# Antibody Fv mutations against a Bacteroidota CHRD domain-containing protein

The Fv covers a surface made mostly of loops on its target, a CHRD domain-containing protein from Bacteroidota. The heavy chain lies over a largely nonpolar patch rich in proline, valine and leucine. The light chain covers a neighbouring, more polar area, where serines, a threonine and exposed backbone offer hydrogen bonds.

Target sequence, possibly one domain of the full protein: MRGPKLTALLSSFSLLLILSSCDRDTQNDTNDTVRAKGVIINGAQSVPANTSAGTGTLDLVYSKATKTLTYTFNWSGLSGPAVAGNIHGLASRGTVALPPPLGTYASGVAQVLWSTSAPKGAAGSYSGTLLVDGVVIKEDDLLAGKYYVNIVTQARPTGEIRGQIEF

Starting Fv: VH: QVKLVESGGGVVQPGRSLRLSCEASGFTFSDYNMHWVRQAPGKGLEWVAVITFQEGLKYYADSVKGRFTISRDNSKNTVFMQMDSLRAEDTAVYYCHRTEGGPLWYFDYWGQGTLVTVSS VL: DIQMTQSPSTLSASVGDRVTITCRASQFINDFLAWYQQKPGKAPKLLIYKAFLLQSGVPSRFSGSGSETHFTLTISSLQPDDVATYYCQEYRSGAGTFGQGTKVEIK

This is the structural model for those sequences.
């Protein structure tokens, strides 16, 4: 049972203001969800950064009860078809995923979204899920922002735009 | 435009050392991982070593681990390989390579290579 | 470790023939596969990366296909300039492993 909710104000102070102050208890257990909307995808997040005109946004919902990240993102303005898309890890913003033994996942890829056999357009959208099984994908790593979306074009075969998965 | 020029090869006796160099141009060297790949005469290709562009992490093929050391000098656009305790099976043409930051390590440009011959 | 097996080891064909070279990975590698051409006495040259994508400057008669564990390099109409040894490379496991090569000759 969880106590009554503090209504967060939409203001310039972050959720630090979740603000602080009082607590008690009661009732339902529905606070198992972590969300982010409008997370930016762009060339500036690539490493090294690039000047692509491509942009996008990433919406995230993580359920602790089902251990499932649900993501939806869109993009536009790529230099050509999106020939591949992946979720990479582990890497913080400004760093790159590496393959073992220097990093965690083969090819630095935690999940393949689409491959070169099924390219997408220079604008598009994608939705999917990632199971946080505690073995291959760990909740602490996810919540620490150690994963990122990467969209690949022929002009930039290591990635044209990147979006860090951050809550 | 991308140019990779290997040097420092030669004929040496087993147990001796050589230092290979690779001068790079036509790209921002500090943004790239650098690798060595070798090809024994009449044989296929074998990856040997990498030094990453961020943090300078190093990794080696098992066949050379403990004997070879990769290093880089970003101010000179140069990657090196110190090869110690050389063996006959290290005889090969050695190529240096770049890979853009990240984990996708295929080799877009090849220089002429430098020949190392290890024989009595 | 991932092993890459090419077939055939040697291939003889006539000018104008369609030539197919295969590469099999011992484990799933998605599309992290490259093809290289090495002409006699020369350094290798990248032809294809990501299994399908043609490197700039490579003639359009070359194409790649496949995914997961089975991959194919096709030369739609063999030319004398295509006499070479061809290597595949998986790069899912870092720089990974090269195939042993396929030598292509003109009959």
């Amino acid at each position: 049972m969880r106590g009554p909710k503090l209504t967060a104000l939409l203001s310039s102070f972050s959720l630090l203001l979740i603000l602080s102050s009082c607590d008690r208890d009661t009732q339902n257990d529905t606070n198992d969800t972590v969300r982010a909307k409008g997370v930016i995808i762009n060339g500036a997040q690539s490493v090294p950064a690039n000047t692509s005109a491509g942009t996008g946004t990433l919406d995230l919902v993580y359920s602790k009860a089902t251990k499932t990240l649900t993501y939806t993102f869109n993009w536009s303005g790529l230099s050509g078809p999106a020939v591949a898309g992946n979720i990479h890890g582990l890497a913080s913003r400004g760093t790159v995923a590496l393959p073992p033994p220097l990093g965690t996942y083969a090819s630095g890829v935690a999940q393949v979204l689409w491959s070169t056999s099924a390219p997408k357009g220079a604008a598009g959208s994608y939705s999917g899920t990632l199971l946080v099984d505690g073995v291959v994908i760990k909740e602490d790593d996810l919540l620490a922002g150690k994963y990122y979306v990467n969209i690949v074009t022929q002009a930039r075969p290591t990635g044209e735009i990147r979006g860090q998965i951050e809550f | 435009q991308v140019k990779l020029v290997e040097s420092g090869g030669g004929v040496v006796q087993p147990g001796r050392s050589l230092r290979l160099s690779c001068e790079a141009s036509g790209f921002t060297f500090s943004d790239y991982n650098m690798h060595w790949v070798r090809q024994a005469p009449g044989k296929g290709l074998e990856w040997v070593a990498v030094i990453t562009f961020q943090e300078g992490l190093k990794y080696y093929a098992d066949s050379v681990k403990g004997r070879f050391t990769i290093s880089r000098d970003n101010s000179k656009n140069t990657v090196f390989m110190q090869m110690d305790s050389l063996r006959a099976e290290d005889t090969a043409v050695y190529y240096c390579h770049r890979t853009e930051g990240g984990p996708l390590w295929y080799f877009d440009y090849w220089g002429q290579g430098t020949l190392v011959t290890v024989s009595s | 470790d991932i092993q890459m097996t090419q077939s055939p080891s040697t291939l003889s064909a006539s000018v104008g023939d369609r030539v197919t070279i295969t590469c099999r990975a011992s484990q799933f590698i998605n599309d992290f596969l490259a093809w290289y051409q090495q002409k006699p006495g020369k350094a290798p040259k990248l032809l294809i990366y990501k299994a399908f994508l043609l490197q700039s400057g490579v003639p359009s008669r070359f194409s790649g296909s496949g995914s997961e564990t089975h991959f194919t390099l096709t030369i739609s109409s063999l030319q004398p300039d295509d006499v070479a040894t061809y290597y595949c490379q998986e790069y899912r496991s870092g720089a990974g492993t090269f195939g042993q090569g396929t030598k292509v000759e003109i009959k």

Numbering runs sequentially along each chain rather than by an antibody convention. Every structure and outcome here comes from computation, not from an assay. Each variant is built on the best design so far, the incumbent, and judged against it.

## Heavy-chain Q54F

In the prediction, heavy-chain Q54F seems to hurt binding badly. The CDR-H2 glutamine hydrogen-bonds to the backbone of target G94 and rests against target T95. Phenylalanine cannot make that side-chain bond, which may explain the loss, but the variant is not placed reliably enough to read its contacts. The starting design remains the incumbent.

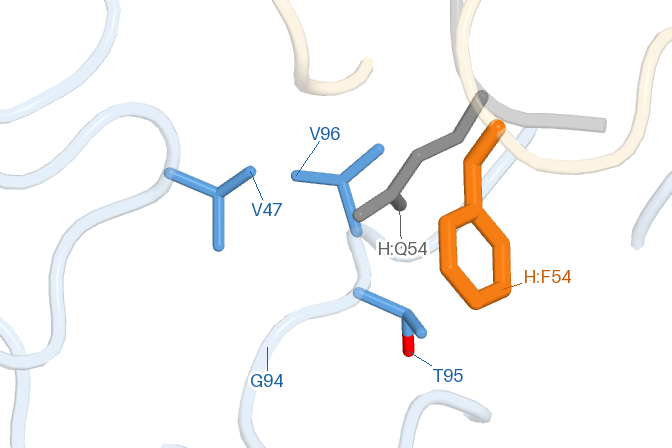
Heavy-chain Q54F, with the old side chain in gray, the new one in orange, and target V47, G94, T95 and V96 in blue. Only one of the repeated predictions is pictured each time, with dashes for its possible hydrogen bonds; the text goes by what most predictions agree on, which may be fewer bonds.

## Light-chain R92Y

With light-chain R92Y applied, binding is predicted to be enhanced, and this variant becomes the incumbent. At this CDR-L3 position both residues lie against target A106 and share a backbone-to-backbone hydrogen bond with target S107. The unchanged contacts do not explain the gain, though a neutral ring may suit this uncharged spot better than a flexible, charged arginine.

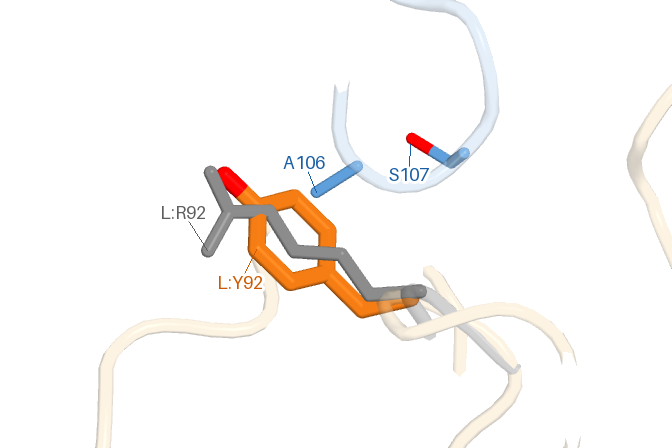
Light-chain R92Y beside target A106 and S107.

## Heavy-chain F53Y/E100N

Under heavy-chain F53Y/E100N, modelled binding deteriorates sharply versus the incumbent, and the pair is dropped. F53 in CDR-H2 normally sits against target V47 and V96, while E100 in CDR-H3 contacts target P48 and hydrogen-bonds to target T158. The mutations add a hydroxyl near the valines and replace the acid with a shorter amide. The resulting complex is too uncertain to interpret, and neither mutation can be blamed alone.

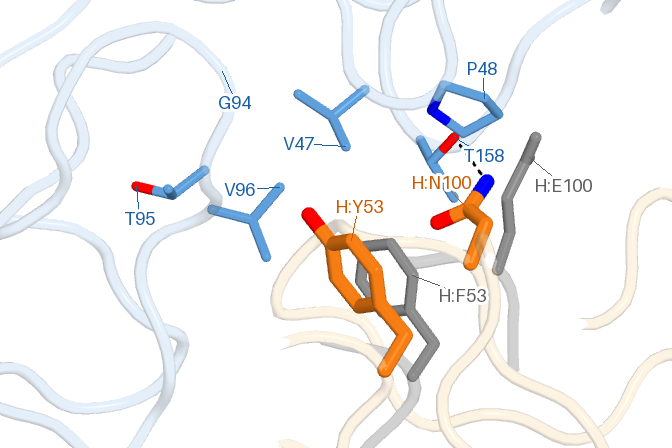
Heavy-chain F53Y/E100N with target V47, P48, G94, T95, V96 and T158.

## Light-chain Y91K

Light-chain Y91K appears to do severe harm to predicted binding, so the tyrosine stays. This CDR-L3 residue only grazes target S107, and the lysine variant yields no trustworthy binding geometry. So little contact does not account for so large a loss. The ring may instead support the antibody's own loops, where a charge could be hard to accommodate.

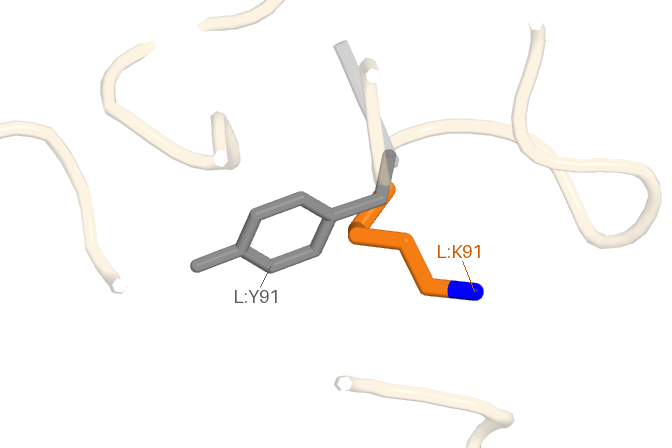
Light-chain Y91K, with no target residue near enough to be drawn.

## Heavy-chain Q54N

With heavy-chain Q54N, binding is expected to be greatly reduced, and the incumbent stands. Asparagine keeps the amide but is one methylene shorter, and the Fv again cannot be placed with confidence. Taken with Q54F, this suggests that the bond to the backbone of target G94 needs both a polar tip and glutamine's reach.

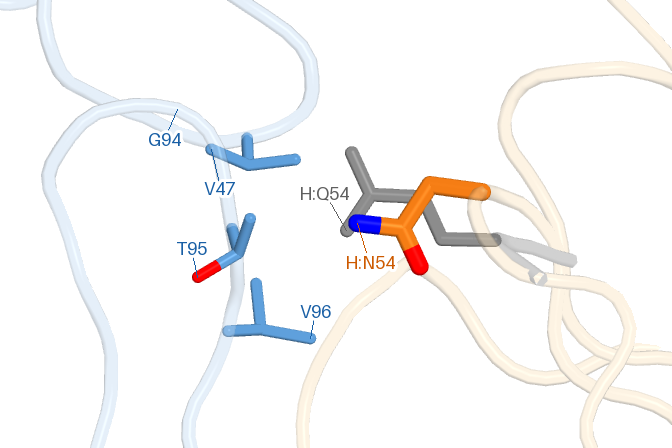
Heavy-chain Q54N near target V47, G94, T95 and V96.

## Heavy-chain F53H

Heavy-chain F53H weakens computed binding relative to the incumbent and is not kept. Phenylalanine presses against target V47 and V96, whereas histidine hardly reaches them. Heavy-chain L104 picks up contact with target T158, but this does not compensate. The valines probably favor a larger, less polar ring.

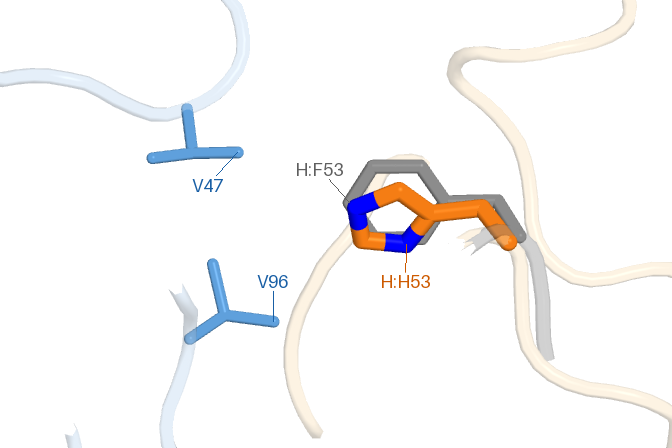
Heavy-chain F53H beside target V47 and V96.

## Heavy-chain V50I/E100D

As modelled, heavy-chain V50I/E100D seems to hurt binding greatly, and both mutations are discarded. Position 50 in CDR-H2 only brushes target L102 with either side chain. The shorter D100 still hydrogen-bonds to target T158 and now lies against it, but gives up target P48. Heavy-chain P103 also loses target P99, while heavy-chain L104 gains target T158. The lost proline contacts are a plausible cause, although the two mutations' effects cannot be separated.

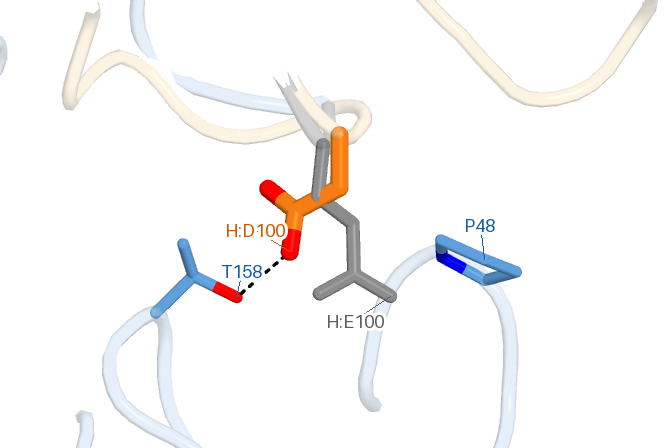
Heavy-chain E100D with target P48 and T158.

## Heavy-chain E100Q

With heavy-chain E100Q in place, predicted binding is reduced, so glutamate stays. Glutamine has similar length but no charge. It touches target T158 without the hydrogen bond and leaves target P48. Both Q100 and D100 lose that proline, which suggests that glutamate's length and charge together hold it there.

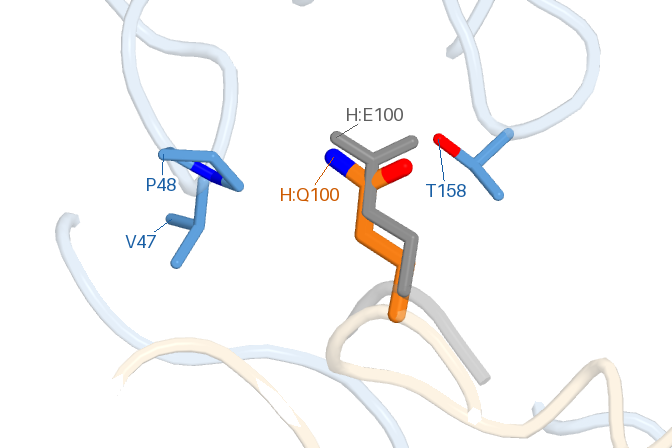
Heavy-chain E100Q with target V47, P48 and T158.

## Light-chain N30R

Light-chain N30R sends modelled binding far below the incumbent's and is set aside. This CDR-L1 position contacts target V112 before and after. Elsewhere, heavy-chain L57 loses target L102 and heavy-chain L104 gains target T158. The local contact does not explain the drop, though the distant changes hint that the bulky, charged arginine shifts how the Fv sits.

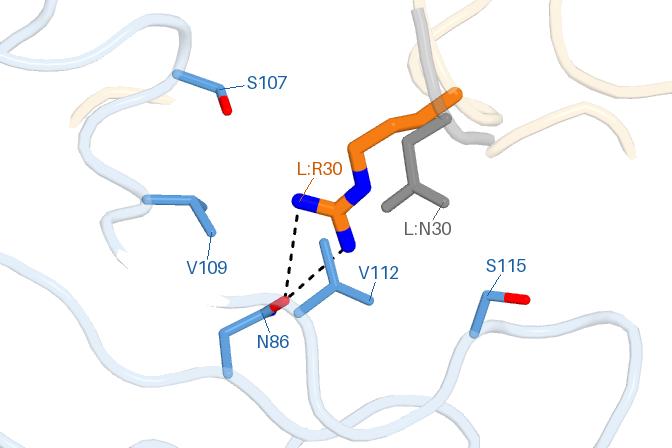
Light-chain N30R among target N86, S107, V109, V112 and S115.

## Light-chain F52N

Light-chain F52N seems to help predicted binding greatly, making this variant the incumbent. The CDR-L2 phenylalanine lies across target T116 and S117. Asparagine lets go of S117 but stays against T116 and adds a hydrogen bond to its backbone. Light-chain D31 also gains contact with target S115, and heavy-chain L104 with target T158. This polar target loop probably prefers a compact hydrogen-bonding partner to an aromatic ring.

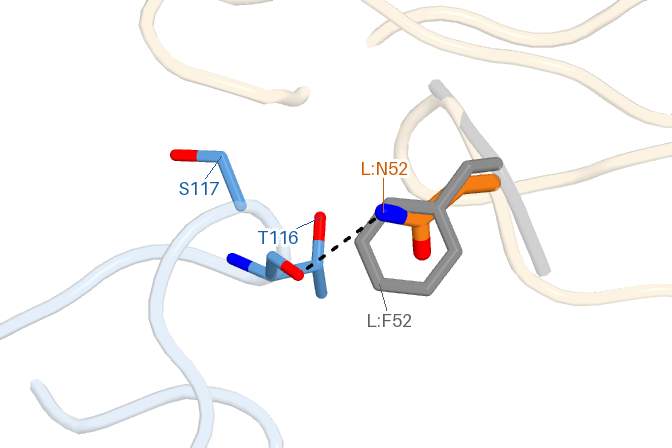
Light-chain F52N beside target T116 and S117.

## Light-chain N52Y

With light-chain N52Y applied, binding is expected to be reduced, and asparagine is retained. Tyrosine restores ring contact with target T116 and S117 but forfeits the backbone bond. Light-chain D31 loses target S115 and light-chain L53 loses target T116, although heavy-chain Y106 gains target P157. A hydroxyl at the end of a ring apparently cannot substitute for the short amide.

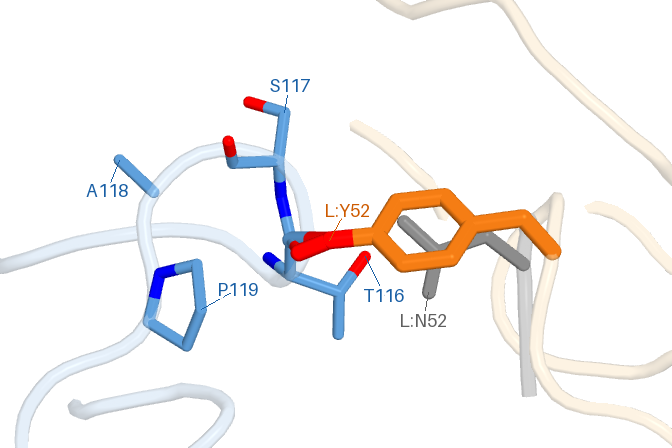
Light-chain N52Y along target T116, S117, A118 and P119.

## Heavy-chain W105Y

After heavy-chain W105Y, computed binding deteriorates steeply, leaving the incumbent in place. The CDR-H3 tryptophan rests on target P99, which tyrosine scarcely meets. Proline rings associate well with aromatic faces, and the larger indole is probably needed to span this gap.

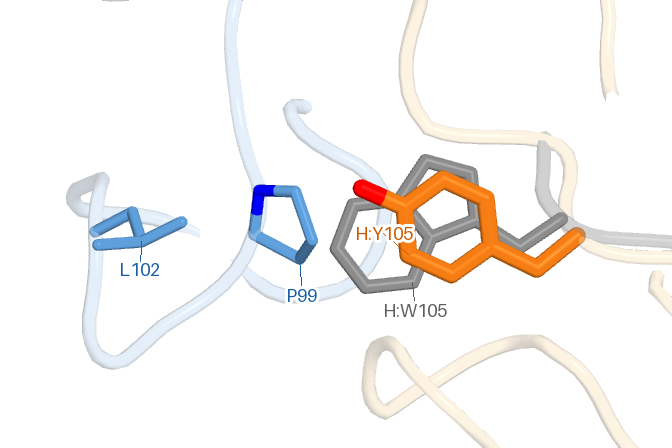
Heavy-chain W105Y near target P99 and L102.

## Heavy-chain Y59W/L104V

Heavy-chain Y59W/L104V appears to help modelled binding, and both mutations enter the incumbent. W59 in CDR-H2 keeps the contacts with target P101 and L102, and V104 in CDR-H3 keeps target T158. Heavy-chain P103 gains target A97, and light-chain N30 gains a hydrogen bond to target S115. Heavy-chain E100 loses its bond to target T158, which suggests that bond is dispensable. A broader ring or a better-seated CDR-H3 could explain the gain, but neither mutation is tested alone.

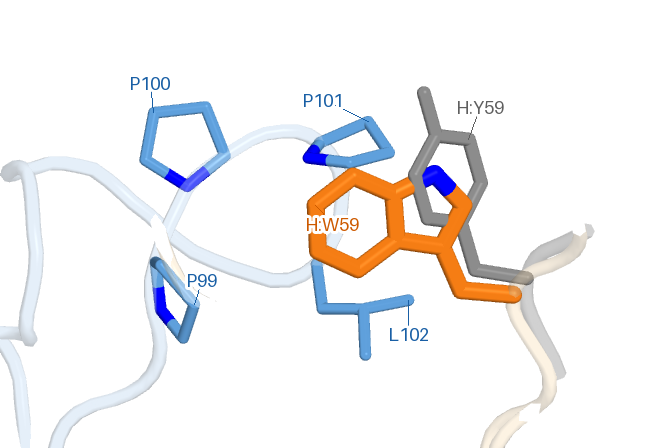
Heavy-chain Y59W beside target P99, P100, P101 and L102.

## Heavy-chain P103Y

With heavy-chain P103Y, predicted binding is reduced, and proline stays. This CDR-H3 proline contacts target A97, P99 and S107. Tyrosine keeps S107, reaches target H88 and T158, and hydrogen-bonds to target N150 and the T158 backbone. These new interactions presumably fail to repay the loss of A97 and P99, or of proline's restraint on the antibody loop.

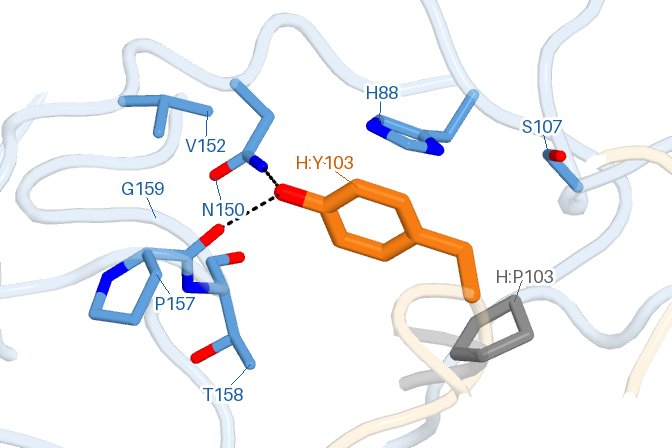
Heavy-chain P103Y among target H88, S107, N150, V152, P157, T158 and G159.

## Heavy-chain Y59W/L104V with light-chain F52N/R92Y

The best design overall combines heavy-chain Y59W/L104V with light-chain F52N/R92Y. It is predicted to bind far better than the starting Fv, and its interface is modelled with confidence.

Final Fv: VH: QVKLVESGGGVVQPGRSLRLSCEASGFTFSDYNMHWVRQAPGKGLEWVAVITFQEGLKWYADSVKGRFTISRDNSKNTVFMQMDSLRAEDTAVYYCHRTEGGPVWYFDYWGQGTLVTVSS VL: DIQMTQSPSTLSASVGDRVTITCRASQFINDFLAWYQQKPGKAPKLLIYKANLLQSGVPSRFSGSGSETHFTLTISSLQPDDVATYYCQEYYSGAGTFGQGTKVEIK

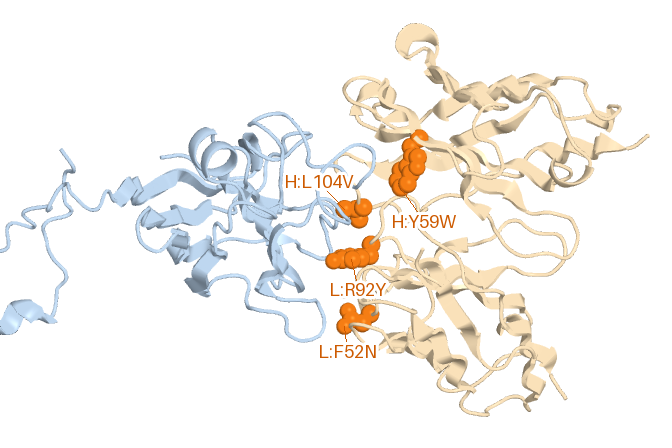
The whole final complex, with the target in pale blue, the Fv in pale orange, and side chains that differ from the start as orange spheres.

## What this target wants from a binder

On the heavy chain, the predictions favor broad nonpolar rings: F53 against target V47 and V96, and W105 against target P99. W59 over target P101 and L102 is favored together with V104. The predictions also favor keeping heavy-chain Q54 to reach the target G94 backbone, E100 against target P48, and P103 beside target A97 and P99.

On the light chain, they favor compact polar residues along target S115 and T116, most clearly N52, with N30 and D31 also supplying hydrogen bonds. Tyrosine is preferred to arginine at position 92, beside target A106 and S107. Light-chain Y49 and L54 hydrogen-bond to target Q154, but their contribution is untested.

The predictions argue against aromatics at light-chain 52, arginine at light-chain 30 and lysine at light-chain 91. On the heavy chain, they disfavor smaller rings at 53 and 105, a shorter or nonpolar residue at 54, a neutral amide at 100, and tyrosine at 103 despite its added hydrogen bonds.